How does a small helical protein grip a surface made largely of loops, where exposed backbone groups lie among greasy and aromatic side chains? Covering the greasy parts releases water, but any polar group buried along the way needs a new partner. That is the problem posed by this site on NADH-dependent phenylglyoxylate dehydrogenase subunit beta, from Clostridia.

The target sequence is: MKIVKSRPDLCTGCGACMIACSKVLYKVEDPDKSAIRIKERPGAESGYDIFVCNHCGKCISICSVEAIYKAKNGAVRIDAEKCVGCYMCVGFCPEQAMFVHKDINEPIKCIACGACVRACPTGAIYLEEQD

The starting design, an 89-residue minibinder, is: VRVEELIRILRSGNIERIIEAVEELVERVDEIPEADALRISRILMKVLRRYRRRRPREILRYRLRYLARRFFPEYYLRVLRQIREPVPA

The two are predicted to dock like this:
């Protein structure tokens, strides 16, 4: 399957990826409901950090209620019906690419749909085959 | 604190005793060995799953989040910044 990869040096901070992602996942244009996040680097160094899931599956091993699973296409996904809202998976994500929102019980997580890549004007994110 | 006895109670089917054991874990969180932290957290997730559609689920969920915050502070600070939780007593 294809997953999102990043080249942070090309990112301008425009946020188009976050808008596209939230539209796919929740049908709203809200960066706080995006599974990809752009954050300005702290301190004197300019540039942006890009937080996006690589579908490594660490969250599956953390989740004792089996709410997190690998779908047929290889994407790691969350079953909202099984999720208990403990957020341990968010805290332990090695990529820091799982997020919470007060109106959504389960964590916000990438589904490997590619919408963010199609919205990015600079190529700061791209799809790469993972196998 | 007797961690193995609290764990036995958490695995019971008695919700009133489970709530009492969770409150004791909260009250004595600093006495709980670091080696037991992940095991206790995983057990509490399963308790939450068993009771996810019953009245005490919200209390148990807040207590699990509080315990996780105390057990794994470096990792859980990022979660706390994203949500506004009531501070447990």
């Amino acid at each position: 399957m294809k997953i999102v990869k990043s080249r942070p040096d090309l990112c301008t901070g425009c946020g188009a990826c976050m808008i596209a992602c939230s539209k796919v996942l929740y049908k709203v244009e809200d960066p706080d409901k995006s599974a990809i996040r752009i954050k300005e680097r702290p301190g004197a160094e300019s540039g942006y950090d890009i937080f996006v899931c690589n579908h490594c599956g660490k969250c599956i091993s953390i989740c004792s209620v089996e709410a997190i699973y690998k779908a047929k296409n290889g994407a790691v996904r969350i079953d909202a019906e099984k999720c208990v809202g403990c957020y341990m998976c968010v805290g332990f994500c090695p990529e820091q690419a799982m997020f919470v929102h007060k109106d959504i019980n389960e964590p916000i997580k990438c589904i490997a749909c590619g919408a963010c890549v199609r919205a990015c004007p600079t190529g700061a994110i791209y799809l790469e085959e993972q196998d | 604190v007797r961690v193995e006895e609290l764990i036995r109670i958490l695995r019971s089917g008695n919700i009133e005793r489970i709530i009492e054991a969770v409150e004791e874990l909260v009250e004595r969180v600093d006495e709980i060995p670091e080696a037991d932290a992940l095991r206790i957290s995983r057990i509490l997730m399963k308790v939450l799953r068993r009771y996810r559609r019953r009245r005490p689920r919200e209390i148990l969920r807040y207590r699990l989040r509080y315990l996780a915050r105390r057990f794994f502070p470096e990792y859980y600070l990022r979660v706390l910044r994203q949500i506004r939780e009531p501070v447990p007593a």

All structures and binding outcomes here are computed, and none has been measured. Each mutant is made from the best design so far, called the baseline, and compared with it.

Q: What is the binding consequence of F72V/R78S?

A: Greatly reduced predicted binding. In the baseline, the binder's loop residue Phe72 rests on the target's Met88 and Phe92, while Arg78 in helix 5 meets the target's Gln96. The mutant cannot be placed reliably. Shorter side chains may fail to reach these partners, but the two effects cannot be separated.

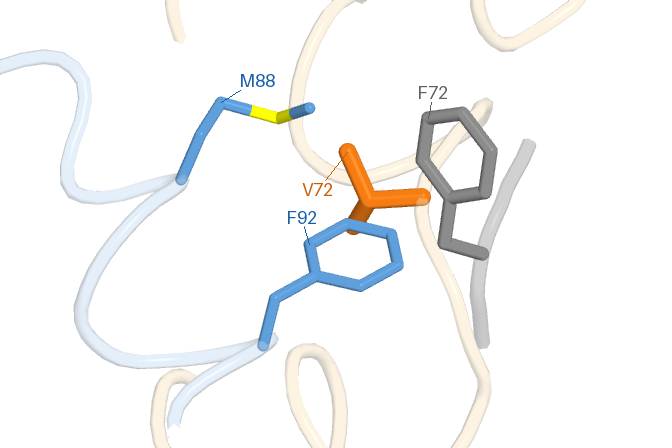
F72V laid onto the baseline pose near Met88 and Phe92, with the old side chain gray, the new one orange and target residues blue. In every panel, a dashed line is a polar contact in that particular model; the description keeps to bonds found in a majority of the models.

Q: How does M45I change binding?

A: It erodes predicted binding. Met45, in binder helix 3, lies against the target's Ser64, Cys86 and Met88. Isoleucine is also hydrophobic, yet gives no dependable pose. Its branch beside the backbone may fit less well than methionine's flexible chain.

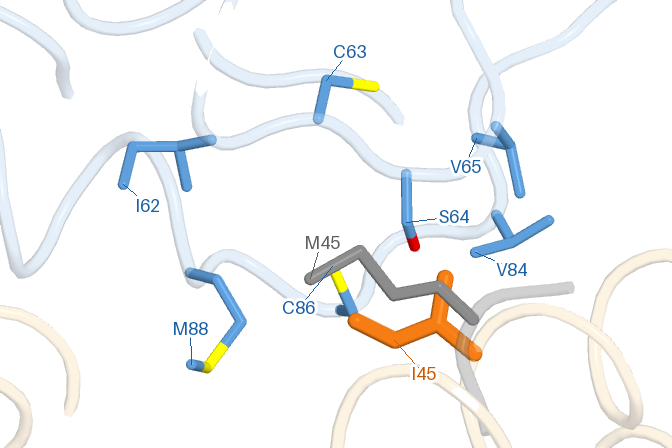
M45I beside target residues including Ser64, Cys86 and Met88.

Q: What verdict would you give M45F/F72I?

A: Unfavourable; predicted binding goes down. Both original residues touch the target's Met88, and replacing them leaves the docking uncertain. Keeping both positions greasy is apparently not enough, though either mutation could be responsible.

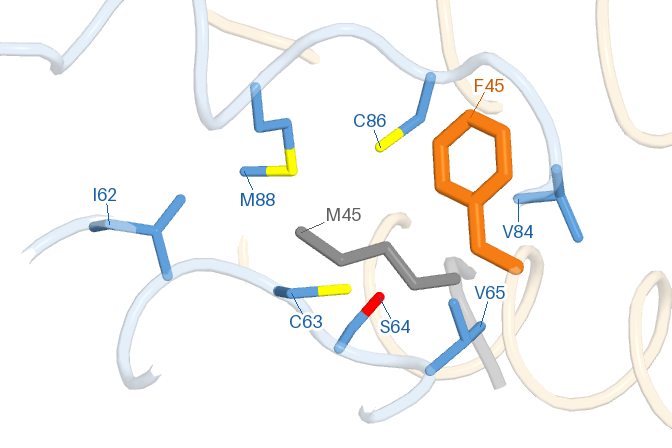
M45F near the target's Ser64, Val84, Cys86 and Met88.

Q: How would you summarise the effect of M45Q?

A: Enhanced predicted binding. Gln45 keeps methionine's contacts with the target's Ser64, Cys86 and Met88, and adds hydrogen bonds to the backbone of Ile62 and Ser64 and to the Ser64 side chain. An amide of similar reach seems to satisfy polar groups that methionine only covers. Although binder Arg49 loses contact with target Lys82, and binder Phe72 with target Met88, this becomes the baseline.

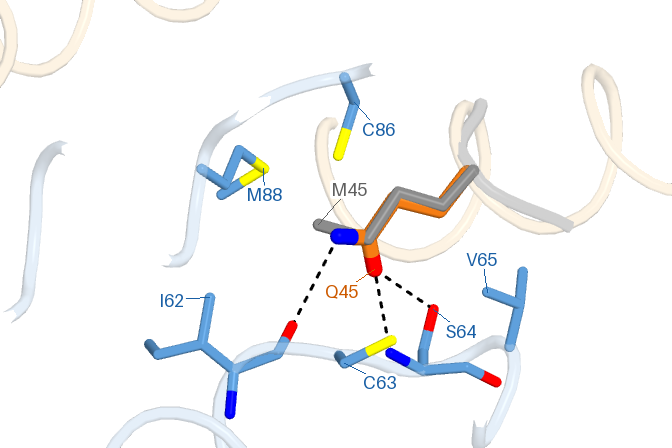
M45Q with the target's Ile62, Ser64, Cys86 and Met88.

Q: What does F72N do to binding?

A: It sharply erodes modelled binding. The binder's Phe72 leans on the target's Phe92, and with asparagine no convincing complex emerges. A small polar group is probably a poor substitute for one ring meeting another.

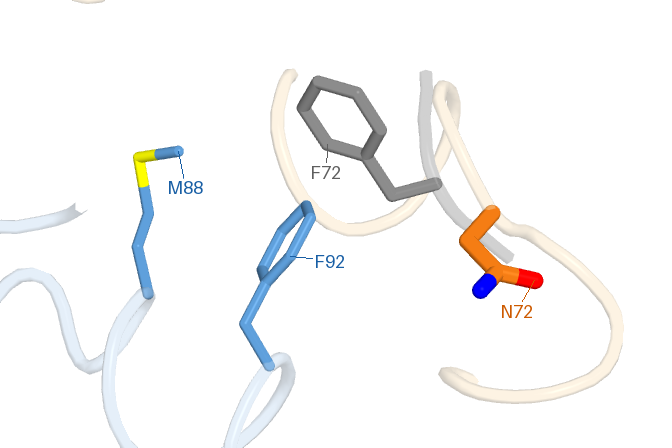
F72N laid onto the baseline pose beside the target's Met88 and Phe92.

Q: What is your verdict on Q45Y/V79H?

A: Unfavourable; predicted binding falls a long way. The mutant gives up the hydrogen-bonding amide of Gln45, along with Val79 in helix 5, which touches the target's Tyr87 and Val90. Either new ring might crowd its site, but there is no trustworthy pose to check.

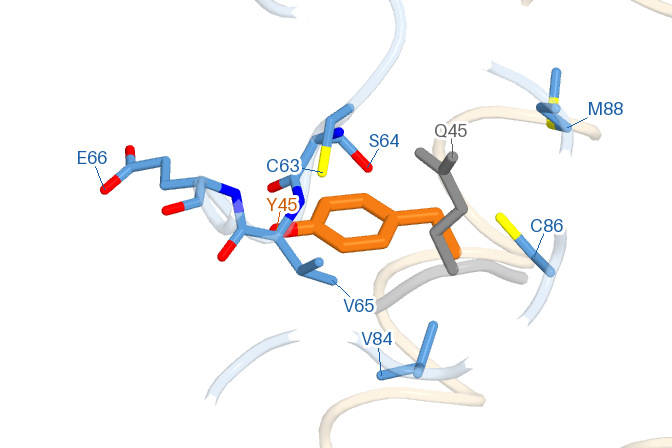
Q45Y laid onto the baseline pose near the target's Ser64, Cys86 and Met88.

Q: What follows for binding from Q45S/R61T?

A: Much weaker predicted binding. Serine is probably too short to reproduce the bonds of Gln45, and threonine may not reach the target's Gly85 as Arg61 does from helix 4. The binder's placement is unresolved, as is each mutation's share of the loss.

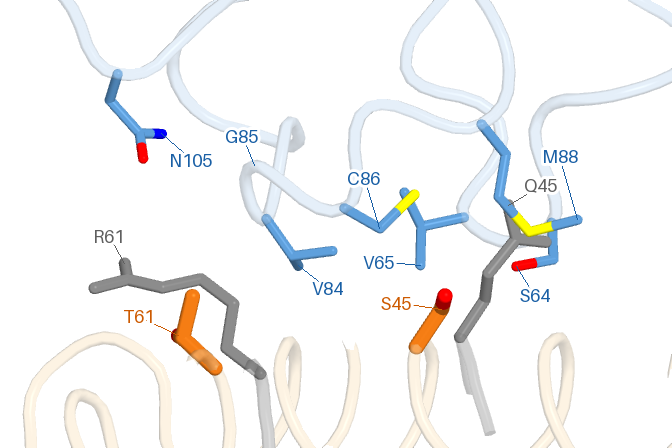
Q45S/R61T with target residues including Ser64, Gly85 and Asn105.

Q: How does R61K/Y76F change binding?

A: It boosts predicted binding. Lys61 sits against the target's Gly85 as arginine did. In helix 5, Tyr76 had no steady partner, whereas Phe76 settles on the target's Gly91. Dropping the hydroxyl may let the ring approach the glycine, though neither mutation is tested alone.

Elsewhere, binder Val79 leaves target Tyr87, binder Gln82 loses its hydrogen bond to target Val100, and binder Arg81 nears the like-charged target Lys39. Both mutations are carried forward.

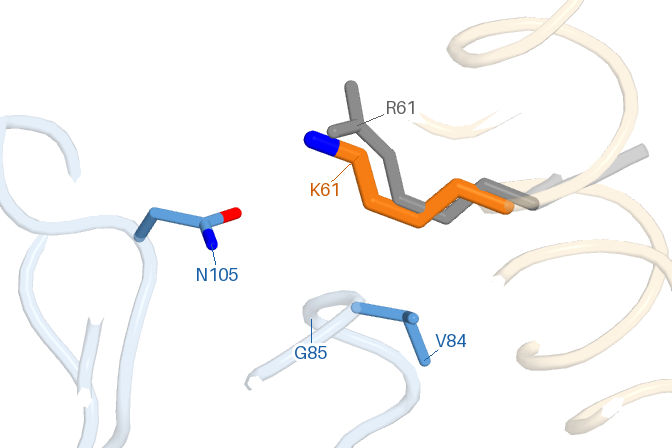
R61K near the target's Val84, Gly85 and Asn105.

Q: How would you judge R49V/Y75F?

A: Unfavourable; computed binding drops steeply. Arg49 in helix 3 contacts the target's Val65, and Tyr75 in helix 5 contacts its Phe92. Greasier replacements might seem to suit such partners, but the mutant finds no reliable pose, and the old contacts do not explain why.

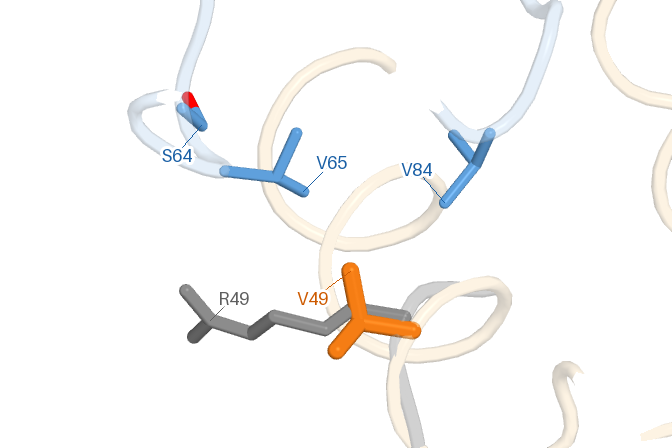
R49V beside the target's Ser64, Val65 and Val84.

Q: What is the consequence of R65M/R78Y?

A: Greatly reduced predicted binding. Arg65 in helix 4 lies along the target's Cys86 and Tyr87 and hydrogen-bonds to Tyr87 and the Gly85 backbone, while binder Arg78 now only grazes the target. Methionine cannot donate those bonds, a plausible cost, but the docking is uncertain and Tyr78 may contribute.

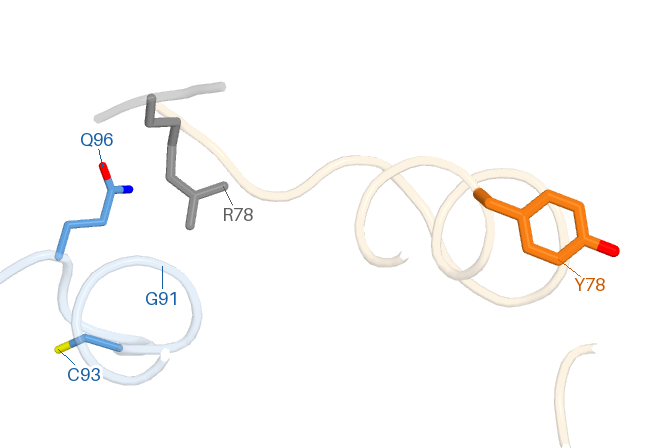
R78Y laid onto the baseline pose near the target's Gly91, Cys93 and Gln96.

Q: How does A68V/F76E alter binding?

A: It severely erodes predicted binding. Val68 in helix 4 contacts the target's Met88, which alanine hardly reached, and binder Arg78 gains a hydrogen bond to the backbone of target Cys93. Glu76, however, loses the ring's hold on target Gly91. A charge at this hydrophobic patch may outweigh the gains, although valine is not cleared of blame.

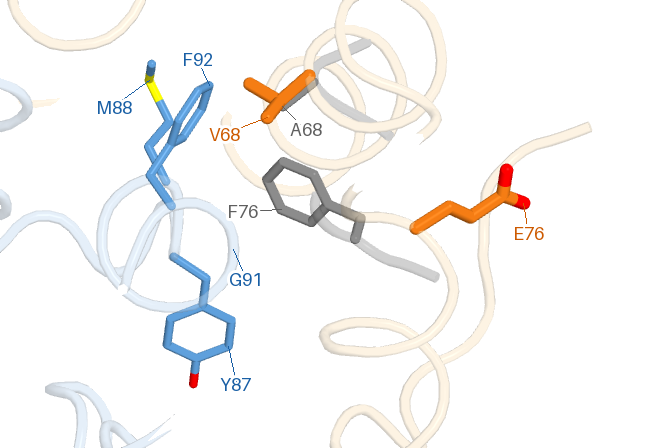
A68V/F76E with the target's Tyr87, Met88, Gly91 and Phe92.

Q: What verdict does L48I/R78K earn?

A: Unfavourable; expected binding goes far down. Leu48 in helix 3 touches the target's Val84, and Arg78 brushes its Gly91, Cys93 and Gln96. Both swaps are conservative, yet no dependable complex results. The contacts offer no clear reason.

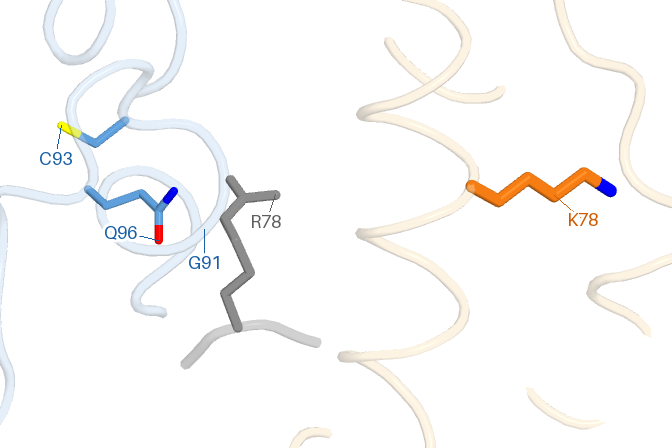
R78K laid onto the baseline pose beside the target's Gly91, Cys93 and Gln96.

Q: How would you sum up R78V?

A: Reduced predicted binding. Val78 makes steadier contact with the target's Gln96 than arginine did, binder Gln82 regains its bond to target Val100, and binder Arg81 moves away from target Lys39. These changes all look helpful, so they leave the decline unexplained.

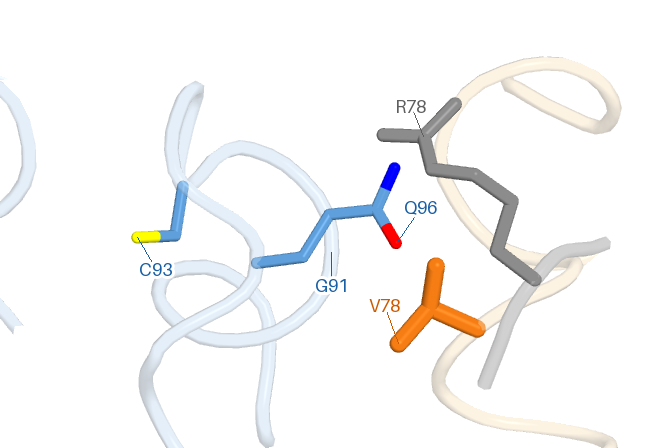
R78V near the target's Gly91, Cys93 and Gln96.

Q: What does K61R/F76L do to binding?

A: It erodes modelled binding heavily. Lys61 and Phe76 cover the target's Gly85 and Gly91 respectively, and the mutant has no settled placement. Since earlier baselines dock with Arg61, suspicion falls on Leu76, which lacks a broad, flat ring.

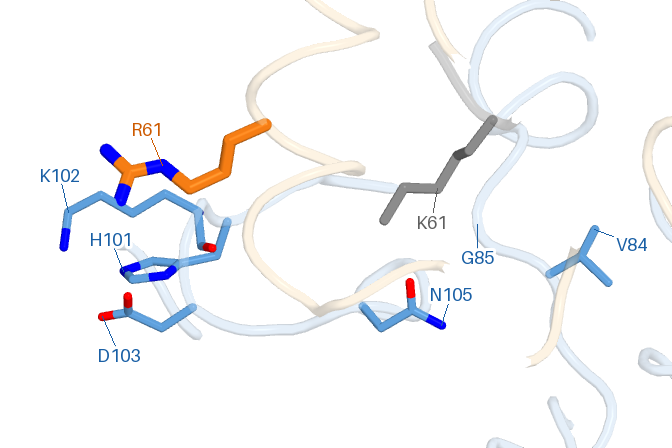
K61R laid onto the baseline pose near target residues including Gly85 and Asn105.

Q: What is your verdict on R52H?

A: Unfavourable; predicted binding falls sharply. Arg52, in a binder loop, only skims the target's Glu81, yet histidine leaves the pose in doubt. Histidine is mostly neutral, so the loss may reflect a charge attraction that needs no close contact.

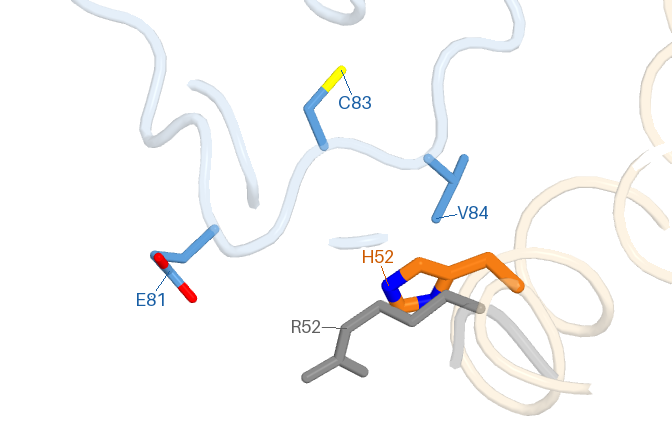
R52H laid onto the baseline pose by the target's Glu81, Cys83 and Val84.

Q: What is the binding consequence of L48N?

A: Much reduced predicted binding. The binder's Leu48 makes a hydrophobic contact with the target's Val84, and the mutant cannot be docked with confidence. Asparagine is roughly similar in shape, but valine's side chain offers its amide no partner, so polarity is the likely trouble.

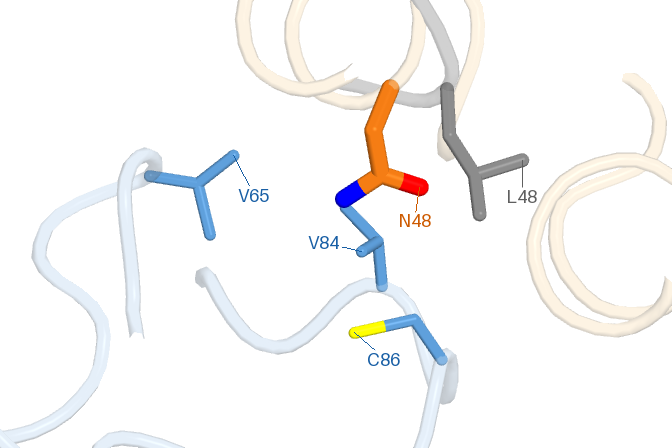
L48N laid onto the baseline pose near the target's Val65, Val84 and Cys86.

Q: How does L48I/L80R change binding?

A: It boosts predicted binding. Ile48 keeps the contact with target Val84, while position 80 in helix 5 has no steady partner before or after. Elsewhere, binder Arg49 reaches Val84, and binder Arg78 and Gln82 gain hydrogen bonds to the backbone of target Met98 and Val100 respectively.

Both mutations join the baseline. L48I fared badly alongside R78K, so the accompanying mutation matters, and isoleucine alone cannot be credited.

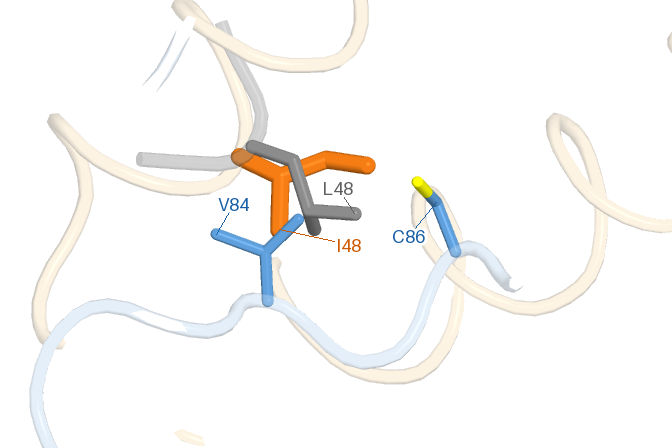
L48I beside the target's Val84 and Cys86.

Q: What verdict would you give F72W?

A: Neutral; predicted binding is about flat. Trp72 keeps the contact with target Phe92 and adds target Met88, and binder Val79 regains target Tyr87. This fits a preference for an aromatic ring, with no evident reward for a bigger one. The baseline keeps Phe72.

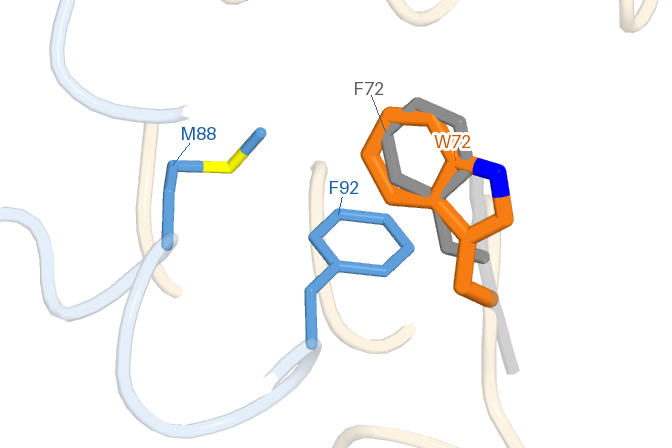
F72W with the target's Met88 and Phe92.

Q: How would you summarise the effect of R49D?

A: Greatly reduced predicted binding. Arg49 stretches across the target's Val65, Lys82 and Val84, whereas Asp49 touches only Val65. The binder shifts, its Gln82 letting go of target Val100 and its Ile83 of target Tyr87. A negative charge might look attractive near Lys82, but reach appears to matter more.

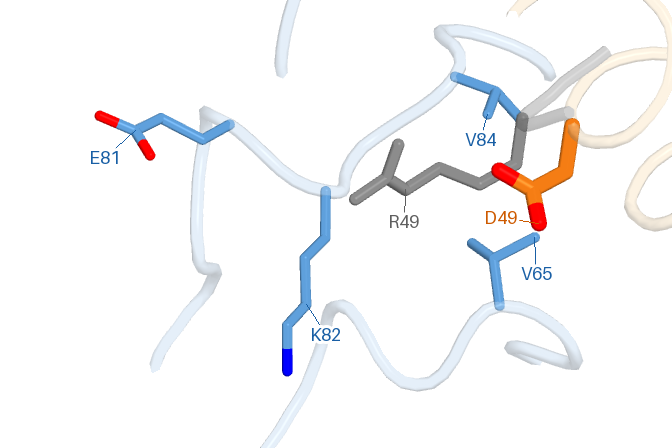
R49D near the target's Val65, Glu81, Lys82 and Val84.

The best design overall carries M45Q/L48I/R61K/Y76F/L80R. It is predicted to bind far better than the start, and its interface is modelled with confidence.

Its sequence is: VRVEELIRILRSGNIERIIEAVEELVERVDEIPEADALRISRILQKVIRRYRRRRPREILKYRLRYLARRFFPEYFLRVRRQIREPVPA

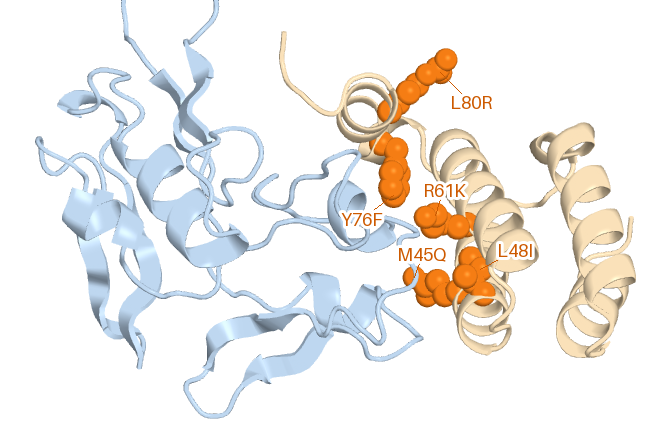
The final complex, with the target pale blue, the binder pale orange and side chains that differ from the start as orange spheres.

What, then, does this target want? The predictions favour long polar side chains that reach its exposed backbone. The clearest case is binder Gln45, bonding to target Ile62 and Ser64. In the final model, the binder's Arg42, Arg65, Arg78 and Gln82 likewise meet the backbone of the target's Ser61, Gly85, Met98 and Val100, while binder Lys61 bonds to target Asn105.

They also favour well-fitted cover for the greasy patches. On the binder, that means an aromatic ring at 72 against target Phe92, phenylalanine at 76 over target Met88, Gly91 and Phe92, and leucine or isoleucine at 48 against target Val84. The evidence at 76 comes only from paired mutations.

The predictions argue against small polar residues at binder positions 48 and 72, isoleucine at 45, and probably glutamate or leucine at 76. They also discourage trading the arginines at 49, 52 and 78 for shorter residues, even where the modelled contact looks slight.